# Replacements in an antibody against an EthD domain-containing protein

The surface this antibody Fv covers is mostly helical, with acidic and basic side chains scattered among hydrophobic ones. It belongs to an EthD domain-containing protein from Pseudomonadota. Nothing here is measured experimentally: both structures and binding effects are computational predictions.

Target sequence: MITMIVFVTRKTDLSYDEFSDYWLNRHAPLVKSVPEFMRHVRKYVQHHRAPGGEAVAPFGDSPDYDGVGEIWFDSREAMKAAFEEPRYLEVIRPDEKKFFDASRCLSFIGDEHIMTDTLIPTSS

Starting antibody: VH: EVKLHQSGAELVNPGASVKISCKAPGYLFTDGPMEWVKQRPGHGLEWIGEIGPRNGYINYNEKFKDKATFTADTSSNTAYMQLSSLTSDDSAVYYCAKGLFNYWGQGTTVTVSS VL: DIELTQSPSSMYASLGERVTITCKASQDDGGPVNWFQQKPGKSPKTLIYHTSDLMDGVPSRFSGSGSGQDYSLIISSLEFEDMGIYYCLQEGLKSATFGGGTKLELK

Folding the sequences together gives this model.
């Protein structure tokens, strides 16, 4: 099982809130409504900026991306098949162009190693 | 079978307010926006706006931004539309919809007495 | 915002006839366009989503097509139960627009 991790950047004419709202509320339901694509997908997660602002870290103190998408596939072959689906190209990809700046998006294909399999309890 | 359930018909006085509810199955309620639609007798469908229950974002049709107010309660999987300062032009059937308009409520008739 | 011009506004057709209803967008926003049927006193029912995808349980005599500014709903062989009002819809970035509707009546 592999994870496609996409660092997504919004189109320059959108505010962050416009981008985040569309991605979460319109784009994700559209993707899930395409069974020819979704049959290849094991899990789908979007990361939006957390409430309360962003912690400043020494790394990436001026990132050029607005969010992170994660999609799990059984294999690289399943991932390739998903993005080659005619219905992905006809339905989903045109919608991506409405809010993504594809030229500034980055991707990473991960081999996932789960270091814990449940939430670690906090001290009371 | 997907069902959206709306509150019952309302007979109200001019100048009053009314609040319409729409309940969806939990898996559907949190997945995408709740849409609101107006249909006057003998007229077509008119989009009022939408609310995204996960993050509370709202888009109003400009025509309705001073008429309609949306809220959502994720603990009850229920969205609400309040219509204010009612006039006879607000007499209509009001629908909620989910799944990018693929699932519709049964409609709520609002009648503003003259 | 996009305006959708739906044609015709009303029509009469015979059983077995091929019916075409059109929806023209004021600008090309890349679709998609959805189609709905509404019976008297009932909620709208989705027939077509993603411009051409048939909703589960909708008869195969219904089809949708189009791109750019021009979209169509086709009923290949009209049946008695197809009487009603048909609407198209297109979503914009922060909006949604319905066509004016087409009333379809049987001769």
């Amino acid at each position: 099982m592999i994870t496609m991790i996409v660092f997504v950047t919004r189109k320059t004419d959108l505010s962050y809130d416009e981008f985040s709202d569309y991605w979460l509320n319109r784009h994700a339901p559209l993707v899930k409504s395409v069974p020819e694509f979704m049959r290849h997908v094991r899990k789908y997660v979007q990361h939006h900026r957390a409430p309360g602002g962003e912690a400043v870290a020494p790394f990436g103190d001026s990132p050029d991306y607005d969010g992170v998408g994660e999609i799990w596939f059984d294999s690289r072959e399943a991932m390739k098949a998903a993005f080659e689906e005619p219905r992905y190209l006809e339905v989903i990809r045109p919608d991506e162009k409405k809010f993504f700046d594809a030229s500034r998006c980055l991707s990473f294909i991960g081999d996932e190693h789960i270091m814990t399999d449940t939430l670690i309890p906090t001290s009371s | 079978e997907v069902k959206l359930h709306q509150s019952g018909a309302e007979l109200v006085n001019p100048g009053a307010s009314v609040k319409i509810s729409c309940k969806a199955p939990g898996y559907l309620f949190t997945d995408g926006p709740m849409e609101w639609v107006k249909q006057r007798p003998g007229h077509g469908l008119e989009w009022i706006g939408e609310i995204g229950p996960r993050n509370g974002y709202i888009n109003y049709n400009e025509k309705f931004k001073d008429k309609a107010t949306f809220t959502a309660d994720t603990s009850s999987n229920t969205a609400y539309m309040q219509l204010s300062s009612l006039t006879s032009d607000d007499s209509a059937v009001y629908y909620c919809a989910k799944g990018l308009f693929n699932y519709w409520g049964q409609g709520t008739t609002v009648t503003v007495s003259s | 915002d996009i305006e959708l011009t739906q044609s015709p506004s009303s029509m009469y057709a015979s059983l077995g006839e091929r019916v075409t209803i059109t929806c023209k967008a004021s600008q090309d926003d890349g679709g998609p366009v959805n189609w709905f049927q509404q019976k008297p006193g009932k909620s709208p029912k989705t027939l077509i989503y993603h411009t051409s995808d048939l909703m589960d349980g909708v008869p195969s005599r219904f089809s949708g097509s189009g791109s750019g500014q021009d979209y169509s709903l086709i009923i290949s062989s009209l049946e008695f139960e197809d009487m009603g009002i048909y609407y198209c819809l297109q979503e914009g970035l922060k909006s949604a627009t319905f066509g004016g509707g087409t009333k379809l009546e049987l001769k």

Numbering is sequential along each chain. Each mutant is made from and compared with the best design so far, and only predicted gains are carried forward.

## Light-chain Tyr49→Ser

What happens when this framework tyrosine shrinks to serine?

The replacement is predicted to be harmless, but brings no gain. The ring only grazes target Ser33, and serine makes no lasting contact. Light-chain His50 also lets go of that target residue, apparently at little cost.

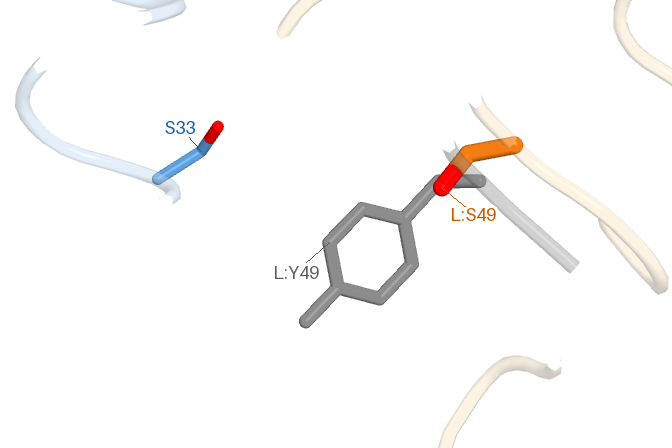
Light-chain Tyr49→Ser beside target Ser33, with the old side chain gray, the new one orange and the target blue. Each close-up shows one of several predicted models, with close polar atoms joined by dashes; the discussion ignores those that don't recur across predictions.

## Light-chain Lys94→Gln

How does glutamine compare with lysine in CDR-L3?

The predicted effect is negative. Both rest against target Glu18, but neutral glutamine cannot keep lysine's salt bridge, so the positive charge probably matters.

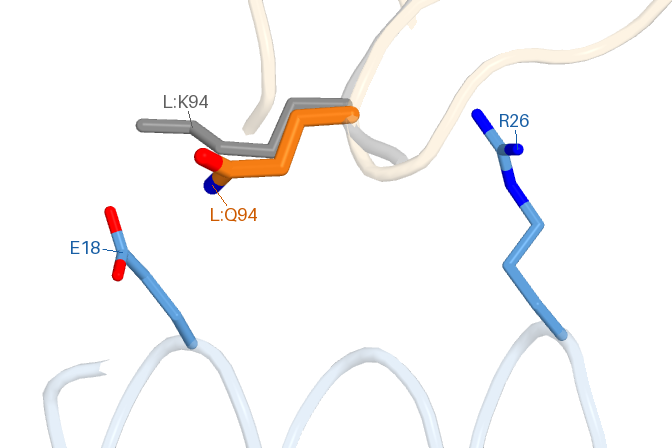
Light-chain Lys94→Gln with target Glu18 and Arg26.

## Heavy-chain Gly52→Pro

What does proline do in place of this CDR-H2 glycine?

It is predicted to destabilize the complex. Proline presses against target Asn25, which glycine only brushes, but heavy-chain Arg54 and Asn55 leave target Leu24. Despite new contacts elsewhere, the rigid ring may disturb the loop's fit.

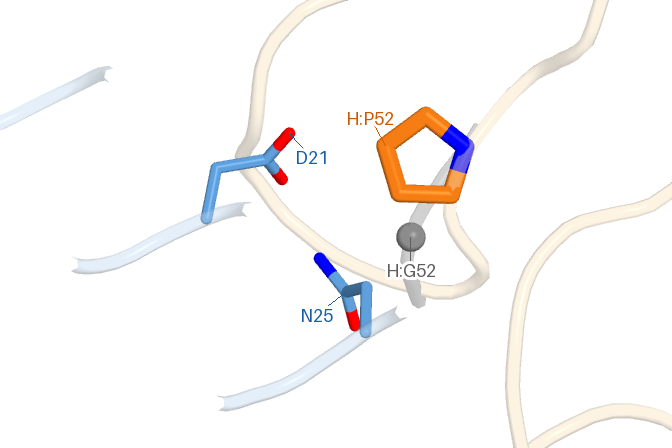
Heavy-chain Gly52→Pro with target Asp21 and Asn25.

## Light-chain Asp29→Asn

What follows when this CDR-L1 aspartate becomes asparagine?

The result is a predicted gain, and the replacement is kept. A glancing contact with target Lys98 becomes a backbone hydrogen bond. The neutral amide, which can donate as well as accept hydrogen bonds, may suit the local geometry better.

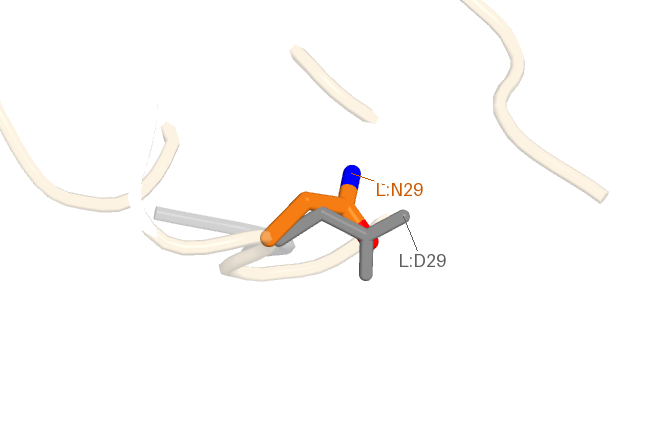
Light-chain Asp29→Asn, with no target residue near enough to draw.

## Light-chain Ser95→Ala

How does alanine fare at this CDR-L3 serine?

It is predicted to be harmful. A backbone hydrogen bond to target Arg26 disappears, as does the one from light-chain Asn29 to target Lys98. Serine's hydroxyl may help hold the loops in position.

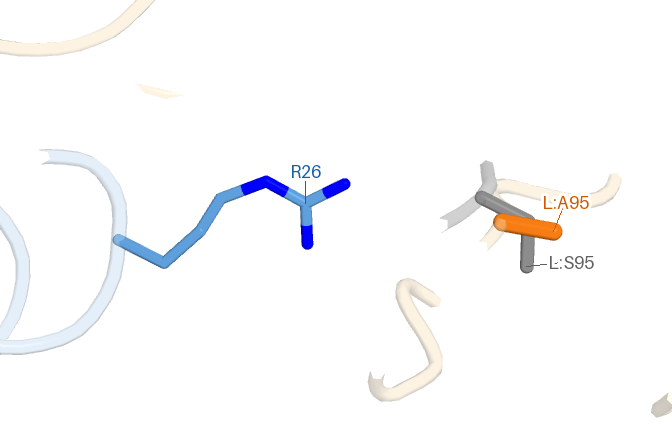
Light-chain Ser95→Ala with target Arg26.

## Light-chain Leu93→Ile

What comes of exchanging this CDR-L3 leucine for isoleucine?

The exchange is predicted to stabilize the complex and is carried forward. Leucine lies against target Leu14 and Tyr22, isoleucine against target Tyr22 and Lys98. Branching nearer the backbone may fit better between the aromatic ring and lysine's hydrocarbon stem.

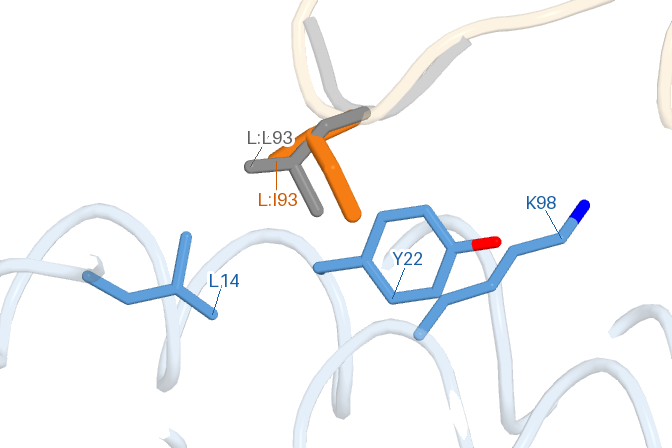
Light-chain Leu93→Ile with target Leu14, Tyr22 and Lys98.

## Light-chain Asp53→Glu

What if this CDR-L2 aspartate lengthens to glutamate?

A predicted loss follows. The salt bridge to target Arg87 survives and packing increases, so the contacts do not explain the result.

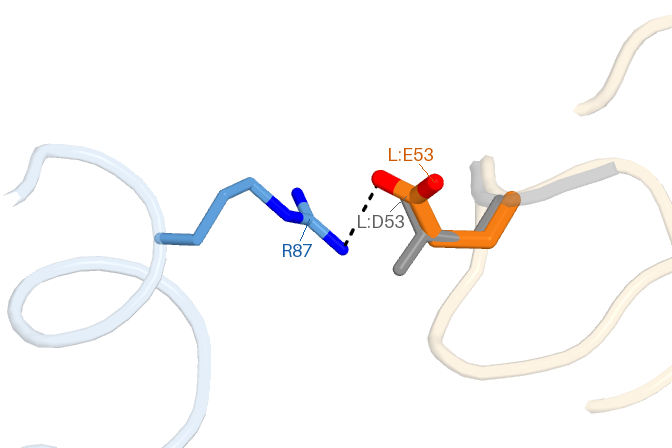
Light-chain Asp53→Glu with target Arg87.

## Light-chain Gly31→Val

How does valine behave at this CDR-L1 glycine?

The predicted effect is strongly negative. Valine touches target Lys98 but gives up glycine's backbone hydrogen bond to it. A branched side chain may prevent the backbone shape or close approach that glycine allows.

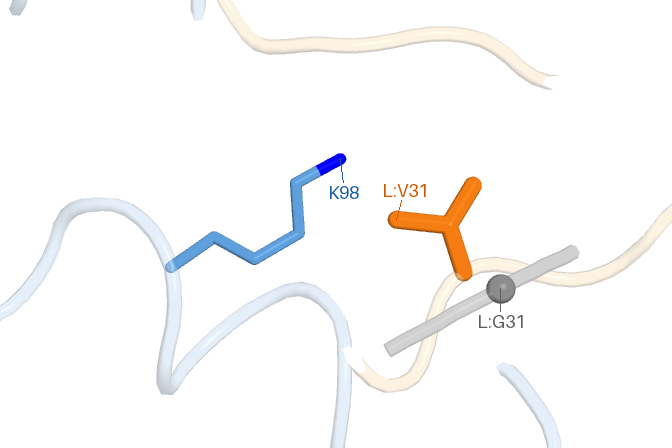
Light-chain Gly31→Val with target Lys98.

## Light-chain Gly92→Asp

What does aspartate change at this CDR-L3 glycine?

Predicted binding stays about level, so glycine remains. The backbone hydrogen bond to target Arg26 persists, and the acid finds no salt-bridge partner on the target. Extra packing by its loop neighbors brings no clear benefit.

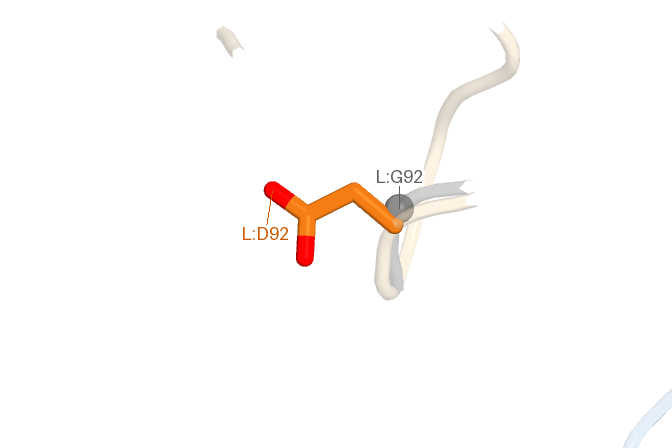
Light-chain Gly92→Asp, with no target residue within drawing range.

## Light-chain Ile93→Trp

What happens when the CDR-L3 isoleucine becomes tryptophan?

The predicted loss is large. Tryptophan adds target Leu14 and Phe99 to the existing contacts with target Tyr22 and Lys98, while heavy-chain contacts around target Asp17 and Asp21 rearrange. The bulky ring may shift how the whole antibody sits.

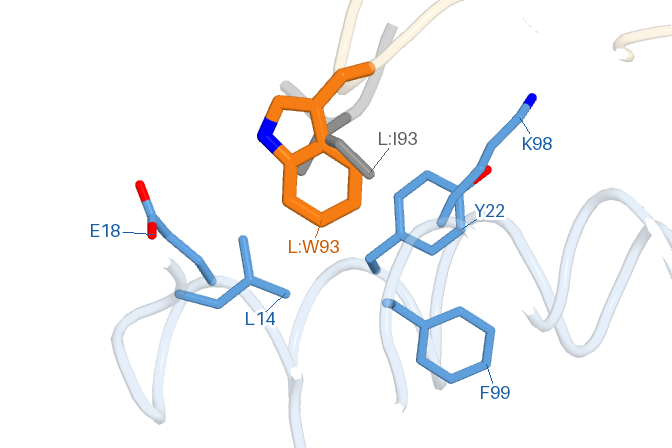
Light-chain Ile93→Trp with target Leu14, Glu18, Tyr22, Lys98 and Phe99.

## Heavy-chain Gly52→His

How does histidine fare at the CDR-H2 glycine?

It is predicted to be very harmful. Where glycine hardly reaches the target, histidine hydrogen-bonds to target Asp21 and Asn25. However, heavy-chain Pro33 and Asn55 lose packing, and light-chain Gly92 loses its bond to target Arg26. Together with proline, this suggests there is little room for a side chain.

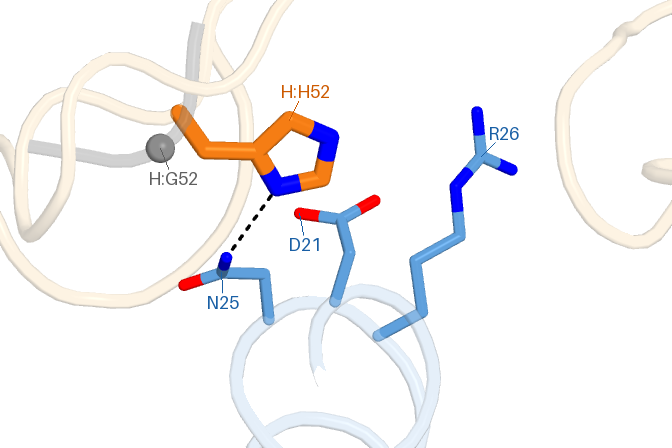
Heavy-chain Gly52→His with target Asp21, Asn25 and Arg26.

## Light-chain Gly92→Leu

What about leucine at the CDR-L3 glycine?

Its predicted effect is negative. The backbone bond to target Arg26 holds, and the contacts show no clear cause. Since aspartate is tolerated, the cost may come from a hydrophobic side chain left without a partner.

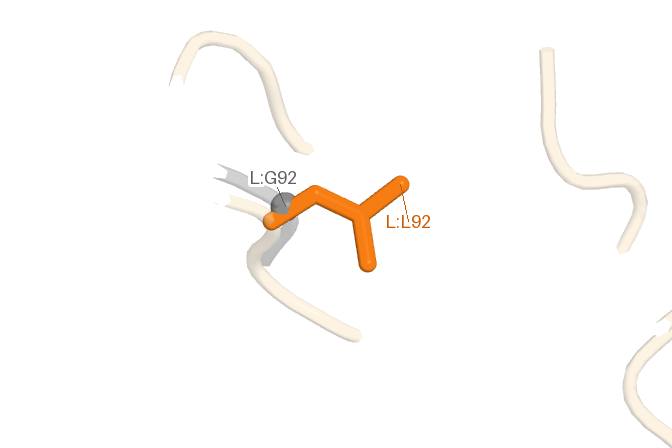
Light-chain Gly92→Leu, with no target residue close enough to show.

## Heavy-chain Glu35→Asp

What results from shortening this CDR-H1 glutamate to aspartate?

The predicted effect is neutral, and glutamate stays. It has no stable target contact, whereas aspartate forms a salt bridge with target Arg26. Light-chain Gly92 and Ser95 lose their backbone bonds to that arginine, which may cancel the benefit.

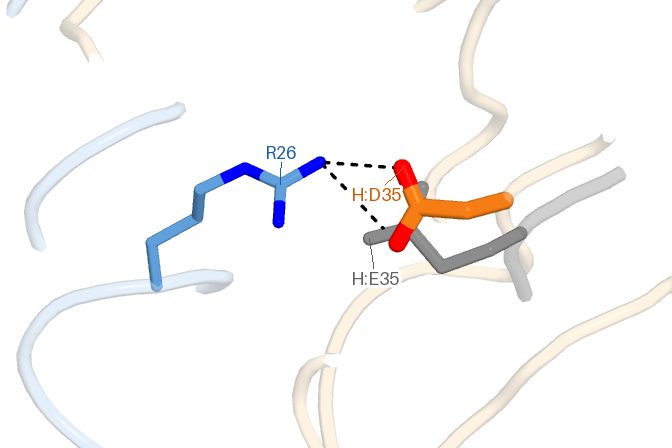
Heavy-chain Glu35→Asp with target Arg26.

## Light-chain Asp53→Trp

How does tryptophan compare with the CDR-L2 aspartate?

It is predicted to destabilize the complex. The ring lies against target Val34, Pro35 and Arg87, but the salt bridge to that arginine goes, and light-chain His50 releases target Ser33. The added packing apparently cannot repay these losses.

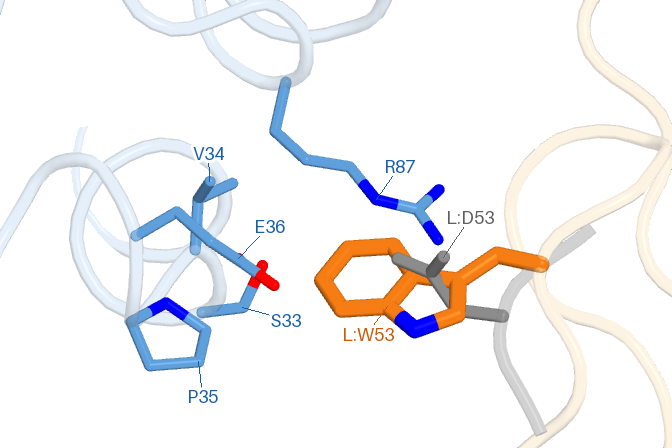
Light-chain Asp53→Trp with target Ser33, Val34, Pro35, Glu36 and Arg87.

## Light-chain Ala96→Val

What if this CDR-L3 alanine grows into valine?

The mutant shows a predicted loss. Alanine has no lasting target contact and valine merely skims target Arg26, leaving the cause unclear.

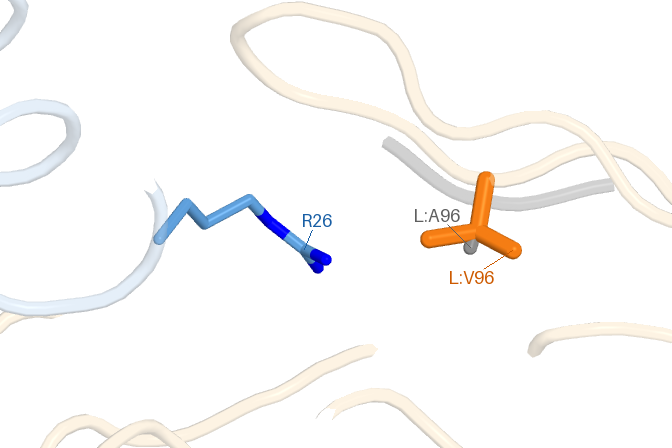
Light-chain Ala96→Val with target Arg26.

## Light-chain Pro32→Gly

What does glycine do in place of this CDR-L1 proline?

Predicted binding is essentially unchanged, so proline stays. Its faint contact with target Lys98 vanishes in the mutant. Light-chain Glu91 takes over from light-chain Gly31 in making a backbone hydrogen bond to that lysine, possibly an even trade.

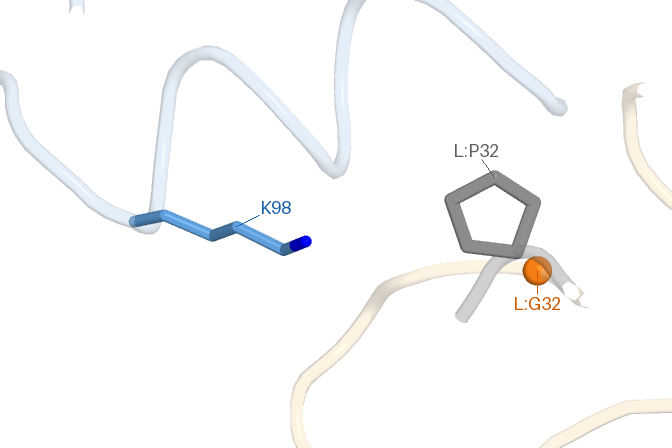
Light-chain Pro32→Gly with target Lys98.

## Light-chain Glu91→Trp

What happens when this CDR-L3 glutamate becomes tryptophan?

The predicted effect is positive, and the replacement is kept. Glutamate's salt bridge to target Arg26 is lost, but tryptophan nestles against target Tyr22, Arg26 and Leu30 and hydrogen-bonds to the tyrosine. Light-chain His50 and Ser52 also gain hydrogen bonds to target Arg87. The ring probably suits this partly hydrophobic patch, while heavy-chain Glu50 still balances the charge of target Arg26.

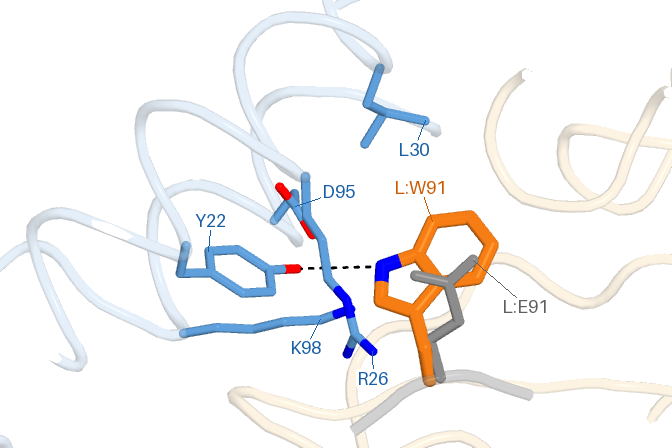
Light-chain Glu91→Trp with target Tyr22, Arg26, Leu30, Asp95 and Lys98.

## Light-chain Asp29→Asn + Leu93→Ile + Glu91→Trp

The best design overall combines these three replacements, with a large predicted gain over the start and a confidently modelled interface.

Final antibody: VH: EVKLHQSGAELVNPGASVKISCKAPGYLFTDGPMEWVKQRPGHGLEWIGEIGPRNGYINYNEKFKDKATFTADTSSNTAYMQLSSLTSDDSAVYYCAKGLFNYWGQGTTVTVSS VL: DIELTQSPSSMYASLGERVTITCKASQDNGGPVNWFQQKPGKSPKTLIYHTSDLMDGVPSRFSGSGSGQDYSLIISSLEFEDMGIYYCLQWGIKSATFGGGTKLELK

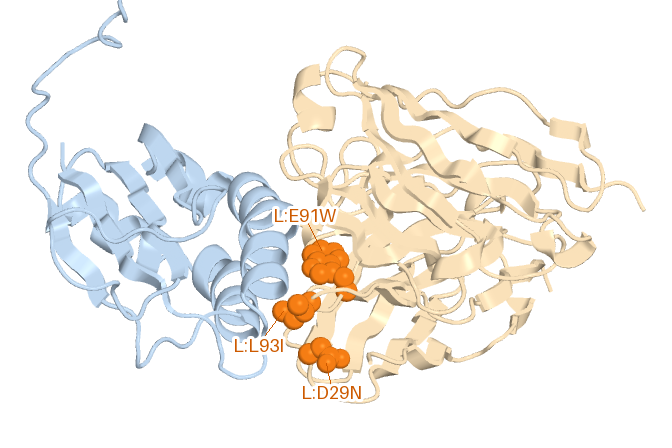
The whole final complex, with the target pale blue, the antibody pale orange and the replaced side chains as orange spheres.

## What does this target want from a binder?

Around target Tyr22, Arg26 and Leu30, the predictions favor fitted hydrophobic packing: an aromatic ring at light-chain 91 and a medium-sized branched side chain at light-chain 93, alongside heavy-chain Leu100. They also favor a neutral amide at light-chain 29, near target Lys98, and serine at light-chain 95, near target Arg26.

Salt bridges frame this patch. The predictions prefer light-chain Lys94 opposite target Glu18 and the short light-chain Asp53 opposite target Arg87. Heavy-chain Asp31 and Glu50 pair with target Lys32 and Arg26, respectively, though no mutant tests them.

The predictions discourage enlarging heavy-chain Gly52 or light-chain Gly31 and Ala96, placing leucine at light-chain 92, or putting tryptophan at light-chain 53 or 93. Extra contacts alone are a poor guide, especially when they displace those their neighbors already make.